Side-chain replacements in a nanobody modelled against a Mesorhizobium barstar domain

A tryptophan on one of the target's helices was the most distinctive residue of a site that mixed hydrophobic side chains with acidic ones. The target was a barstar (barnase inhibitor) domain-containing protein from Mesorhizobium, possibly a single domain of it, and the binder was a 112-residue nanobody. All structures and binding effects described here were computed, and none was measured.

Target sequence: MQHRLVRVDCSQINDTADLHDRFAQTFGFPAFYGRNWDAWIDCMSHLDEPGAGLSAIHVEEGGIVVIHLSEAEALKRRRPDLLAALCESAAFVNWRRIEAGAAAILSLSFAA

Starting nanobody: EVQLVESGGGLVQAGGSLRLSCVASGINANLYYMAWYRQPPGNERDWVATIILDSTLYADSVKGRFTVSRDNAKNTLYLQMNSLEPEDTATYYCWDIDLEIWGQGTLVTVSS

Modelled complex:
Amino acid sequence: MQHRLVRVDCSQINDTADLHDRFAQTFGFPAFYGRNWDAWIDCMSHLDEPGAGLSAIHVEEGGIVVIHLSEAEALKRRRPDLLAALCESAAFVNWRRIEAGAAAILSLSFAA
Amino acid sequence: EVQLVESGGGLVQAGGSLRLSCVASGINANLYYMAWYRQPPGNERDWVATIILDSTLYADSVKGRFTVSRDNAKNTLYLQMNSLEPEDTATYYCWDIDLEIWGQGTLVTVSS
């Protein structure tokens, strides 16, 4: 099973636009990325499908992308709603894939 | 454009209950990434509750007393407030996490 670690520094996230910018830059989302949670879910659901053109970061089928969130405690204090949206959207990606007969693809790792 | 309009605020005695409503209107309005905030008189805006997809989270100060829910058919977000205390006195706002827009607010006054 392949694990791929992707680091996201939450200290650079102050609002929803920052979050989408950081993920789009880090994961290489396409220029038509909608910059909303539905678009985030779509892109992150296909990290094992390079041909989909939805990201530049990939894993093999059955692999896991580990999103390491540094400074997450500070983000939780200033924007608990935004951190919650990130966590729930990541869980939703995994659950939608499992219900469709695919493997989970995301894992979250937190650091203060 | 999406607009959020809160209602249901008013004067209530301590121990009482109120239900706040937030009606969303406009093209592409949806209620899957929403939060409630409140601003006590003379103070900063405080997070109250978040509803993300089917998950809910609450601030410690309201946990067990407040419940957020969504009625998609009416495009309405609700905040049920029970066991109200004078410290719950505030203007309550709904907040769209994706669009980062506020409603106009509805005033809740809890008297002893």

Residues were numbered sequentially along each chain, without an antibody numbering scheme. Each mutant was made from and compared with the reference, the best design up to that point.

The first mutant had isoleucine in place of the binder's Asn28 in CDR1 and proline in place of Leu99 in CDR3. Neither original residue touched the target steadily. Predicted binding was weaker, and the complex could not be modelled with confidence. Proline may have constrained CDR3, but the two replacements were not separated.

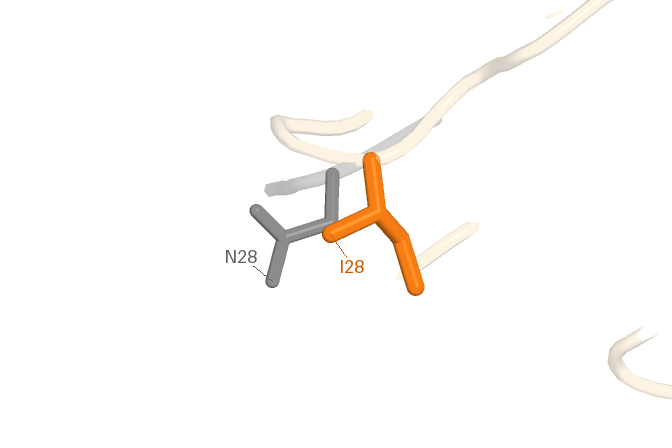
Isoleucine in place of Asn28, with no target residue near enough to draw; close-ups show old side chains in gray, new ones in orange and target residues in blue. In every panel, a dashed line is a polar contact in that particular model; the text follows the consensus of the predictions, so the two can differ.

Phenylalanine was next put in place of both Tyr33 in CDR1, which lay against the target's Trp37, and Leu57 in CDR2, which lay against its Ala84. The modelled interaction got weaker. No reliable arrangement emerged, and either the missing hydroxyl at 33 or the added bulk at 57 could have been responsible.

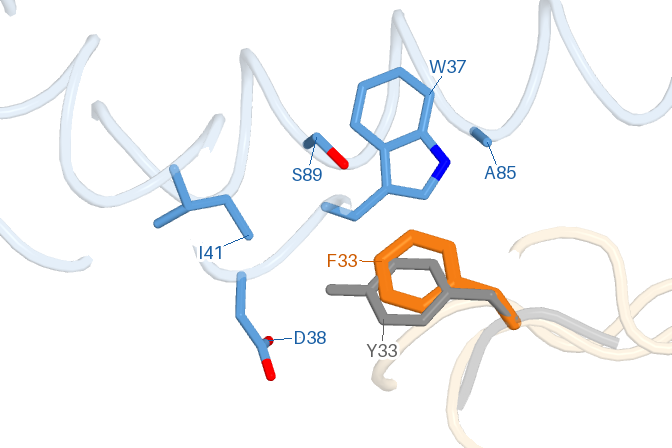
Phenylalanine in place of Tyr33, near target Trp37, Ala85 and Ser89.

Another mutant combined tryptophan in place of Tyr33, the neighbor of target Trp37, with histidine in place of Ile52, a CDR2 residue resting on the target's Ala84, Ala85 and Glu88. Predicted binding was much weaker, with the nanobody's position uncertain. Either new ring may have crowded the helical surface.

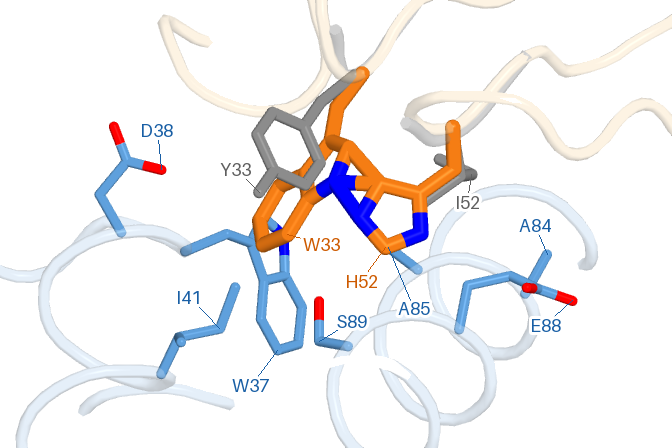
Tryptophan at 33 and histidine at 52, overlaid on the reference pose near target Trp37, Ala84, Ala85 and Glu88.

Threonine was tested in place of Glu100 in CDR3. The glutamate packed against the target's Thr16, hydrogen-bonded to it and to its backbone, and formed a salt bridge with Arg79, though it also lay near the like-charged Asp15. The modelled interaction weakened and yielded no dependable structure. A short, neutral side chain probably could not reproduce those polar contacts.

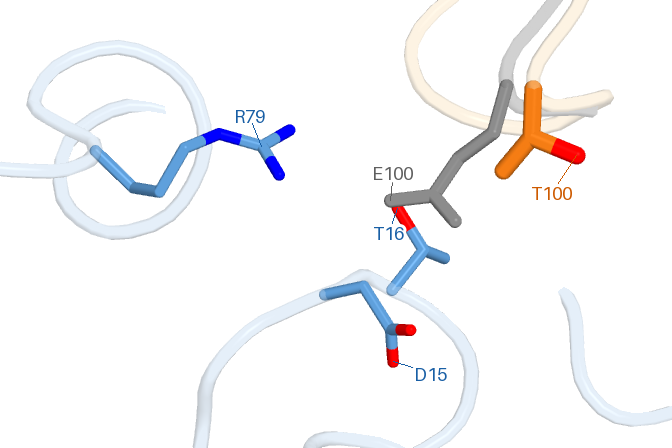
Threonine in place of Glu100, near target Asp15, Thr16 and Arg79.

Arginine in place of Ile52 altered the residue covering the target's Ala84, Ala85 and Glu88. Predicted binding became far weaker, and no trustworthy complex was obtained. Although Glu88 offered an opposite charge, a long, charged side chain presumably fitted poorly over the alanines.

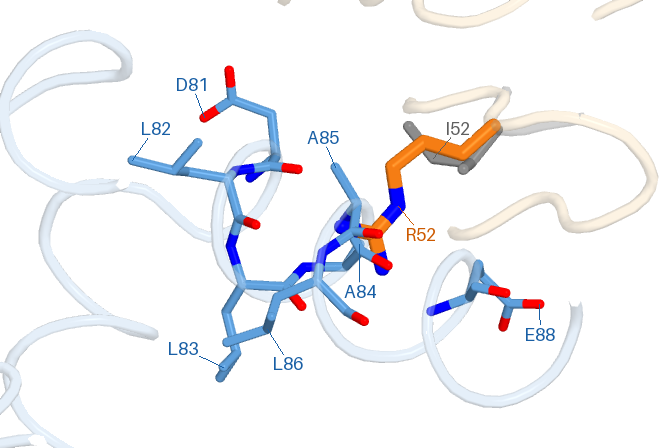
Arginine in place of Ile52, overlaid on the reference pose near target Asp81, Ala84, Ala85 and Glu88.

Valine in place of Ile52 shortened the side chain at that same patch of Ala84, Ala85 and Glu88. The modelled interaction got stronger, and this mutant became the reference. Valine still packed on Ala85 and Glu88, although not on Ala84 in this model. Its smaller, branched hydrophobic group may have let CDR2 sit more easily against the helix.

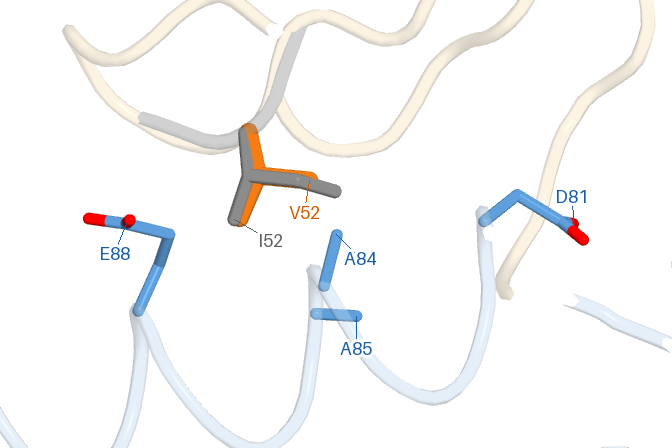
Valine in place of Ile52, near target Ala84, Ala85 and Glu88.

Tyrosine was then placed at the binder's position 100, where glutamate lay against target Asp15 and Thr16, hydrogen-bonded to Thr16 and paired with Arg79. The result was much weaker predicted binding, with no well-defined placement. Like threonine, tyrosine lacked the carboxylate, and its ring may also have been awkward in this polar corner.

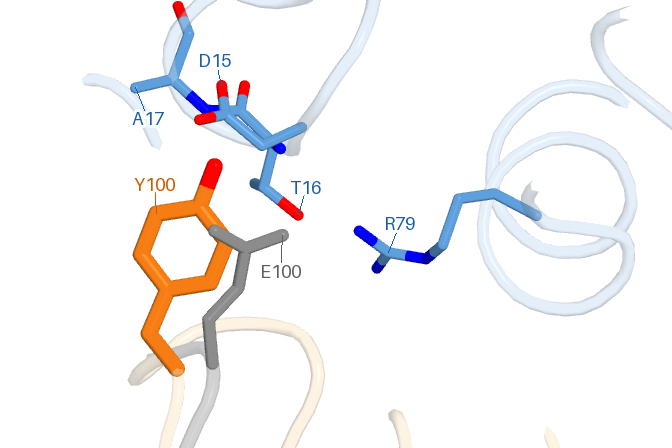
Tyrosine in place of Glu100, overlaid on the reference pose near target Asp15, Thr16 and Arg79.

The next mutant had phenylalanine in place of Leu53, a CDR2 residue in contact with the target's Phe92. Predicted binding was stronger, and the replacement was kept. The new ring reached Glu88 as well as Phe92. Elsewhere, the binder's Tyr33 gained packing on Ala85 and a hydrogen bond to Ser89, and its Thr50 gained packing on Asp81. The broader aromatic surface probably covered the helix better and helped seat nearby residues.

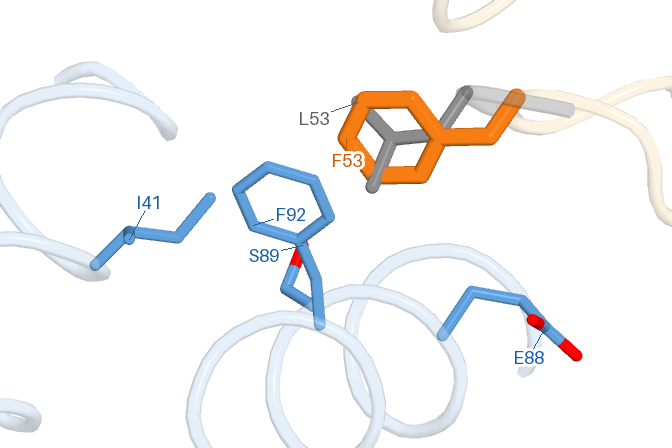
Phenylalanine in place of Leu53, near target Glu88, Ser89 and Phe92.

Glutamate in place of Tyr33 was paired with phenylalanine in place of Leu57. The tyrosine now contacted the target's Trp37, Ala85 and Ser89, whereas the leucine only grazed Pro80 and Ala84. The modelled interaction got far weaker, leaving the binding geometry unresolved. A charge against hydrophobic residues was a plausible cause, though Phe57 may have contributed.

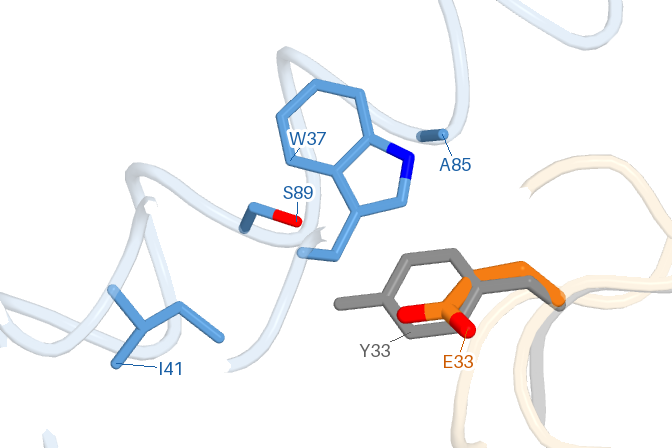
Glutamate in place of Tyr33, near target Trp37, Ala85 and Ser89.

One mutant carried tyrosine in place of Leu57, which brushed the target's Pro80 and Ala84, and glycine in place of Asp98, a CDR3 residue that packed on target Trp37 and hydrogen-bonded to its backbone. Predicted binding was essentially unchanged, and the reference was retained. Tyr57 packed on Ala84 and Glu88 and hydrogen-bonded to Glu88. Gly98 only skimmed Thr16 and Trp37, and the binder's Glu100 lost a hydrogen bond to Thr16. Gains in CDR2 may have offset losses in CDR3.

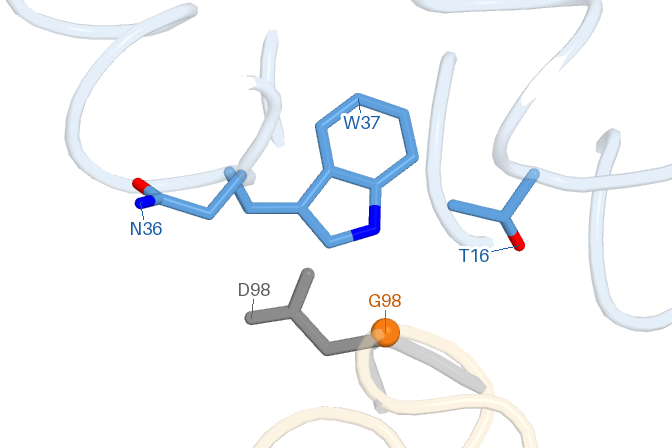
Glycine in place of Asp98, near target Thr16, Asn36 and Trp37.

Glycine in place of Asn28 was combined with lysine in place of Leu99, at binder positions that made no lasting target contact. The modelled interaction strengthened, and both replacements entered the reference. Neither new residue engaged the target steadily, and Glu100 lost a hydrogen bond to Thr16. The contacts therefore did not explain the gain, nor could it be assigned to either replacement.

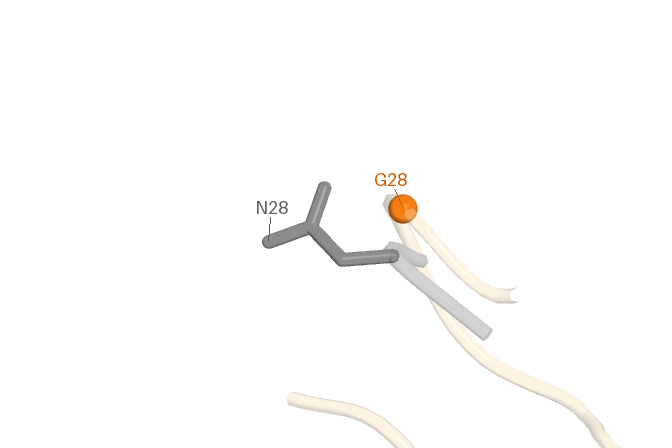
Glycine in place of Asn28, with no target residue near enough to draw.

Glutamine was introduced in place of Trp95, a CDR3 residue that only lightly touched the target's Arg79 and Asp81. Predicted binding was much weaker. Gln95 remained in marginal contact with Asp81, and the binder's Ile97 lost its packing on Leu82, although Asp98 gained contact with Asn36 and Glu100 regained its bond to Thr16. The large ring may have mattered mainly as a support for CDR3.

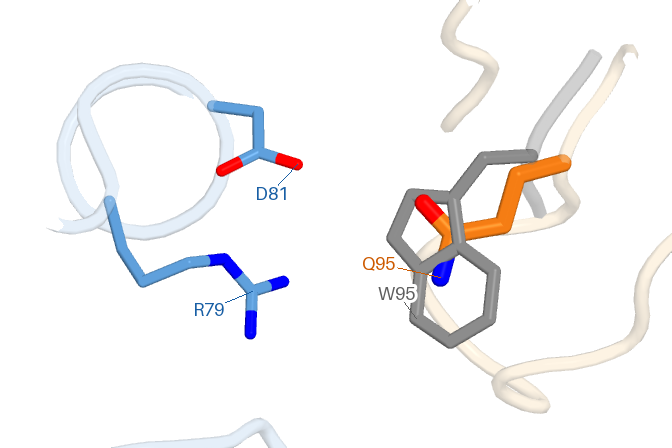
Glutamine in place of Trp95, near target Arg79 and Asp81.

Glutamate was also tried in place of Trp95, at the fringe of target Arg79 and Asp81. Here the modelled interaction got far weaker. Glu95 formed a salt bridge with Arg79 but sat close to the like-charged Asp81. The binder's Asp98 gained contact with Asn36, while framework Trp47 lost its packing on Asp81. Since neutral glutamine had also fared poorly, loss of the ring seemed a likelier explanation than repulsion alone.

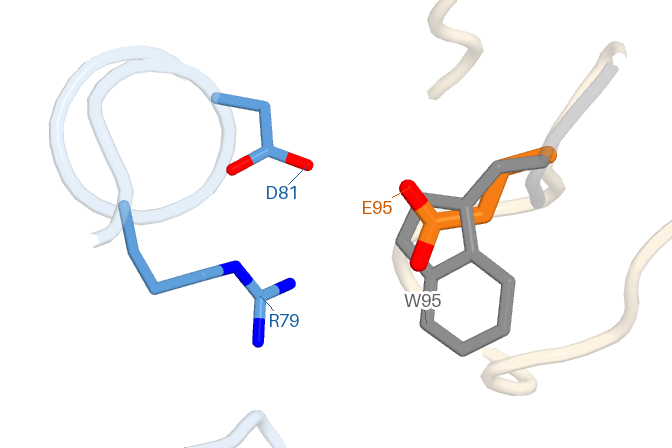
Glutamate in place of Trp95, near target Arg79 and Asp81.

Asparagine in place of Tyr33 exchanged the residue that packed on the target's Trp37 and Ala85 and hydrogen-bonded to Ser89. Much weaker predicted binding followed, without a credible model of the complex. Asparagine could form hydrogen bonds but was probably too short to span these partners.

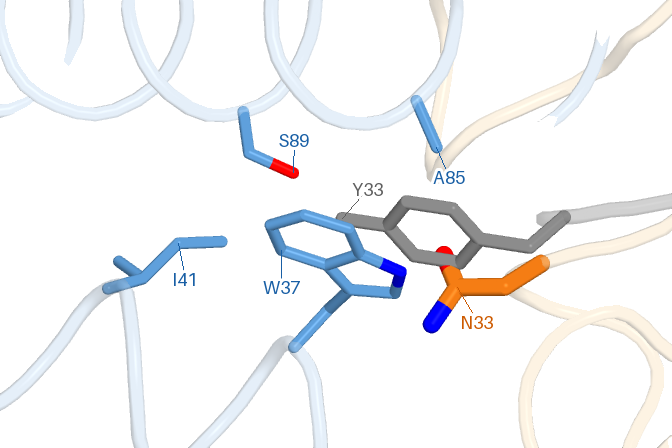
Asparagine in place of Tyr33, near target Trp37, Ala85 and Ser89.

Isoleucine in place of Tyr33 put an aliphatic group where the ring and hydroxyl had met Trp37, Ala85 and Ser89. The modelled interaction was far weaker, and the nanobody's orientation was uncertain. Hydrophobicity alone apparently did not substitute for tyrosine's shape and polar tip.

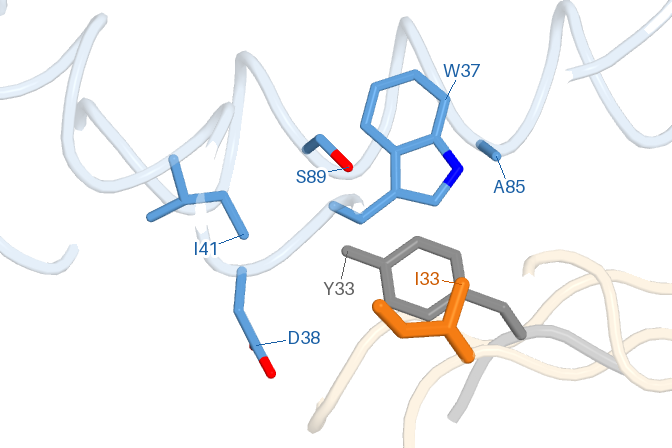
Isoleucine in place of Tyr33, near target Trp37, Ala85 and Ser89.

Glycine was put in place of Phe53, whose ring rested on the target's Glu88 and Phe92. Predicted binding weakened greatly, and no reliable structure resulted. The order of phenylalanine, then leucine, then glycine suggested that this position benefited from broad hydrophobic cover.

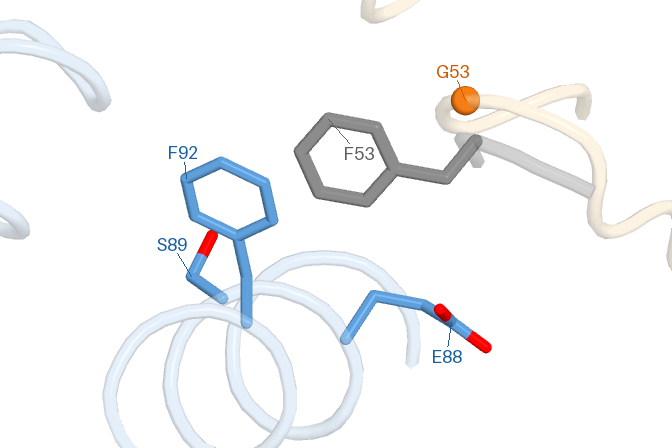
Glycine in place of Phe53, near target Glu88, Ser89 and Phe92.

Leucine in place of Tyr33 was accompanied by valine in place of Ile97. The tyrosine contacted target Trp37, Ala85 and Ser89, while the CDR3 isoleucine packed on Asp81 and Leu82 and made a backbone hydrogen bond with Thr16. The modelled interaction got much weaker, and its geometry was ill defined. Given the other results at 33, losing tyrosine may have sufficed, so the effect of Val97 remained unknown.

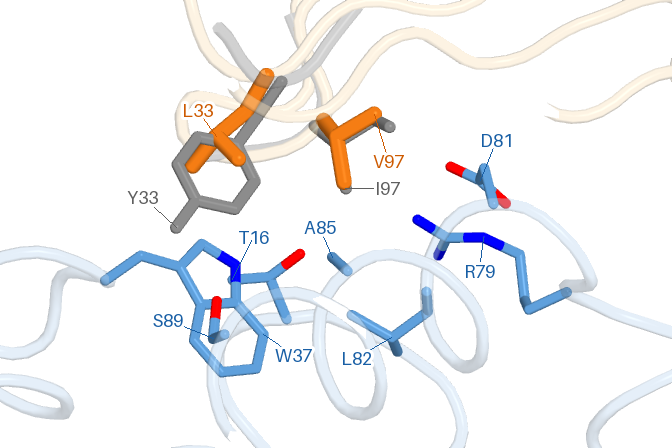
Leucine at 33 and valine at 97, near target Thr16, Trp37, Asp81, Leu82, Ala85 and Ser89.

Isoleucine was tested in place of Asp98, which lay against the target's Trp37 and hydrogen-bonded to its backbone. Predicted binding was far weaker, with no convincing placement. Glycine had been tolerated here alongside Tyr57, so branched, nonpolar bulk beside the target backbone may have cost more than the missing bond alone.

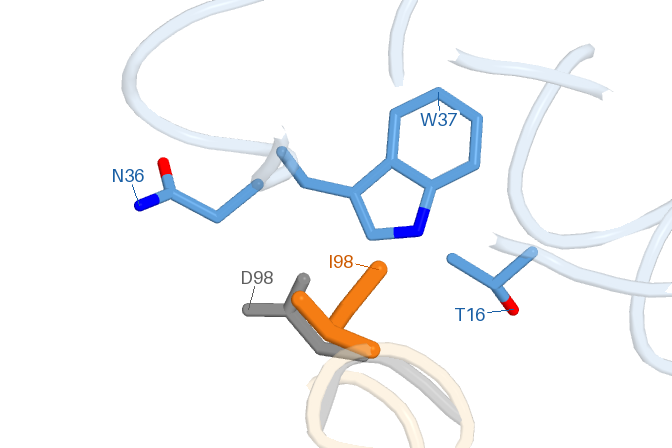
Isoleucine in place of Asp98, overlaid on the reference pose near target Thr16, Asn36 and Trp37.

The best design overall had glycine in place of Asn28, valine in place of Ile52, phenylalanine in place of Leu53 and lysine in place of Leu99. Its predicted binding was much stronger than that of the starting nanobody, and its interface was modelled with confidence.

Final nanobody: EVQLVESGGGLVQAGGSLRLSCVASGIGANLYYMAWYRQPPGNERDWVATIVFDSTLYADSVKGRFTVSRDNAKNTLYLQMNSLEPEDTATYYCWDIDKEIWGQGTLVTVSS

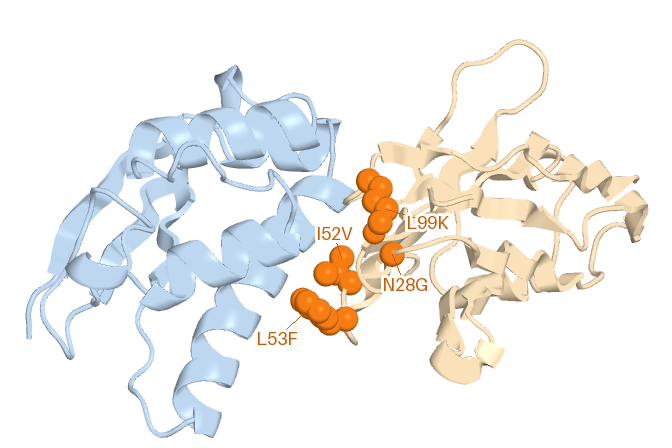
The whole final complex, with the target in pale blue, the binder in pale orange and side chains that differ from the start as orange spheres.

Taken together, the predictions favored close packing along the target's helical face. They favored tyrosine at binder position 33, spanning Trp37, Ala85 and Ser89, a small branched hydrophobe at 52 over Ala84, Ala85 and Glu88, and an aromatic ring at 53 against Phe92. In CDR3 they favored tryptophan at 95, despite its slight direct contact, and glutamate at 100 beside Thr16. Aspartate at 98 suited the backbone of Trp37, although it may be dispensable. Gly28 and Lys99 were favored only as a pair.

Other binder residues held the final modelled interface without being tested individually: Tyr37, Trp47, Thr50 and Ile97 gathered around the target's Asp81, and Ser55 hydrogen-bonded to Glu88. The predictions argued against short or aliphatic side chains at 33, a long charged one at 52, loss of the side chain at 53, smaller polar residues at 95, branched hydrophobic bulk at 98, and neutral replacements at 100.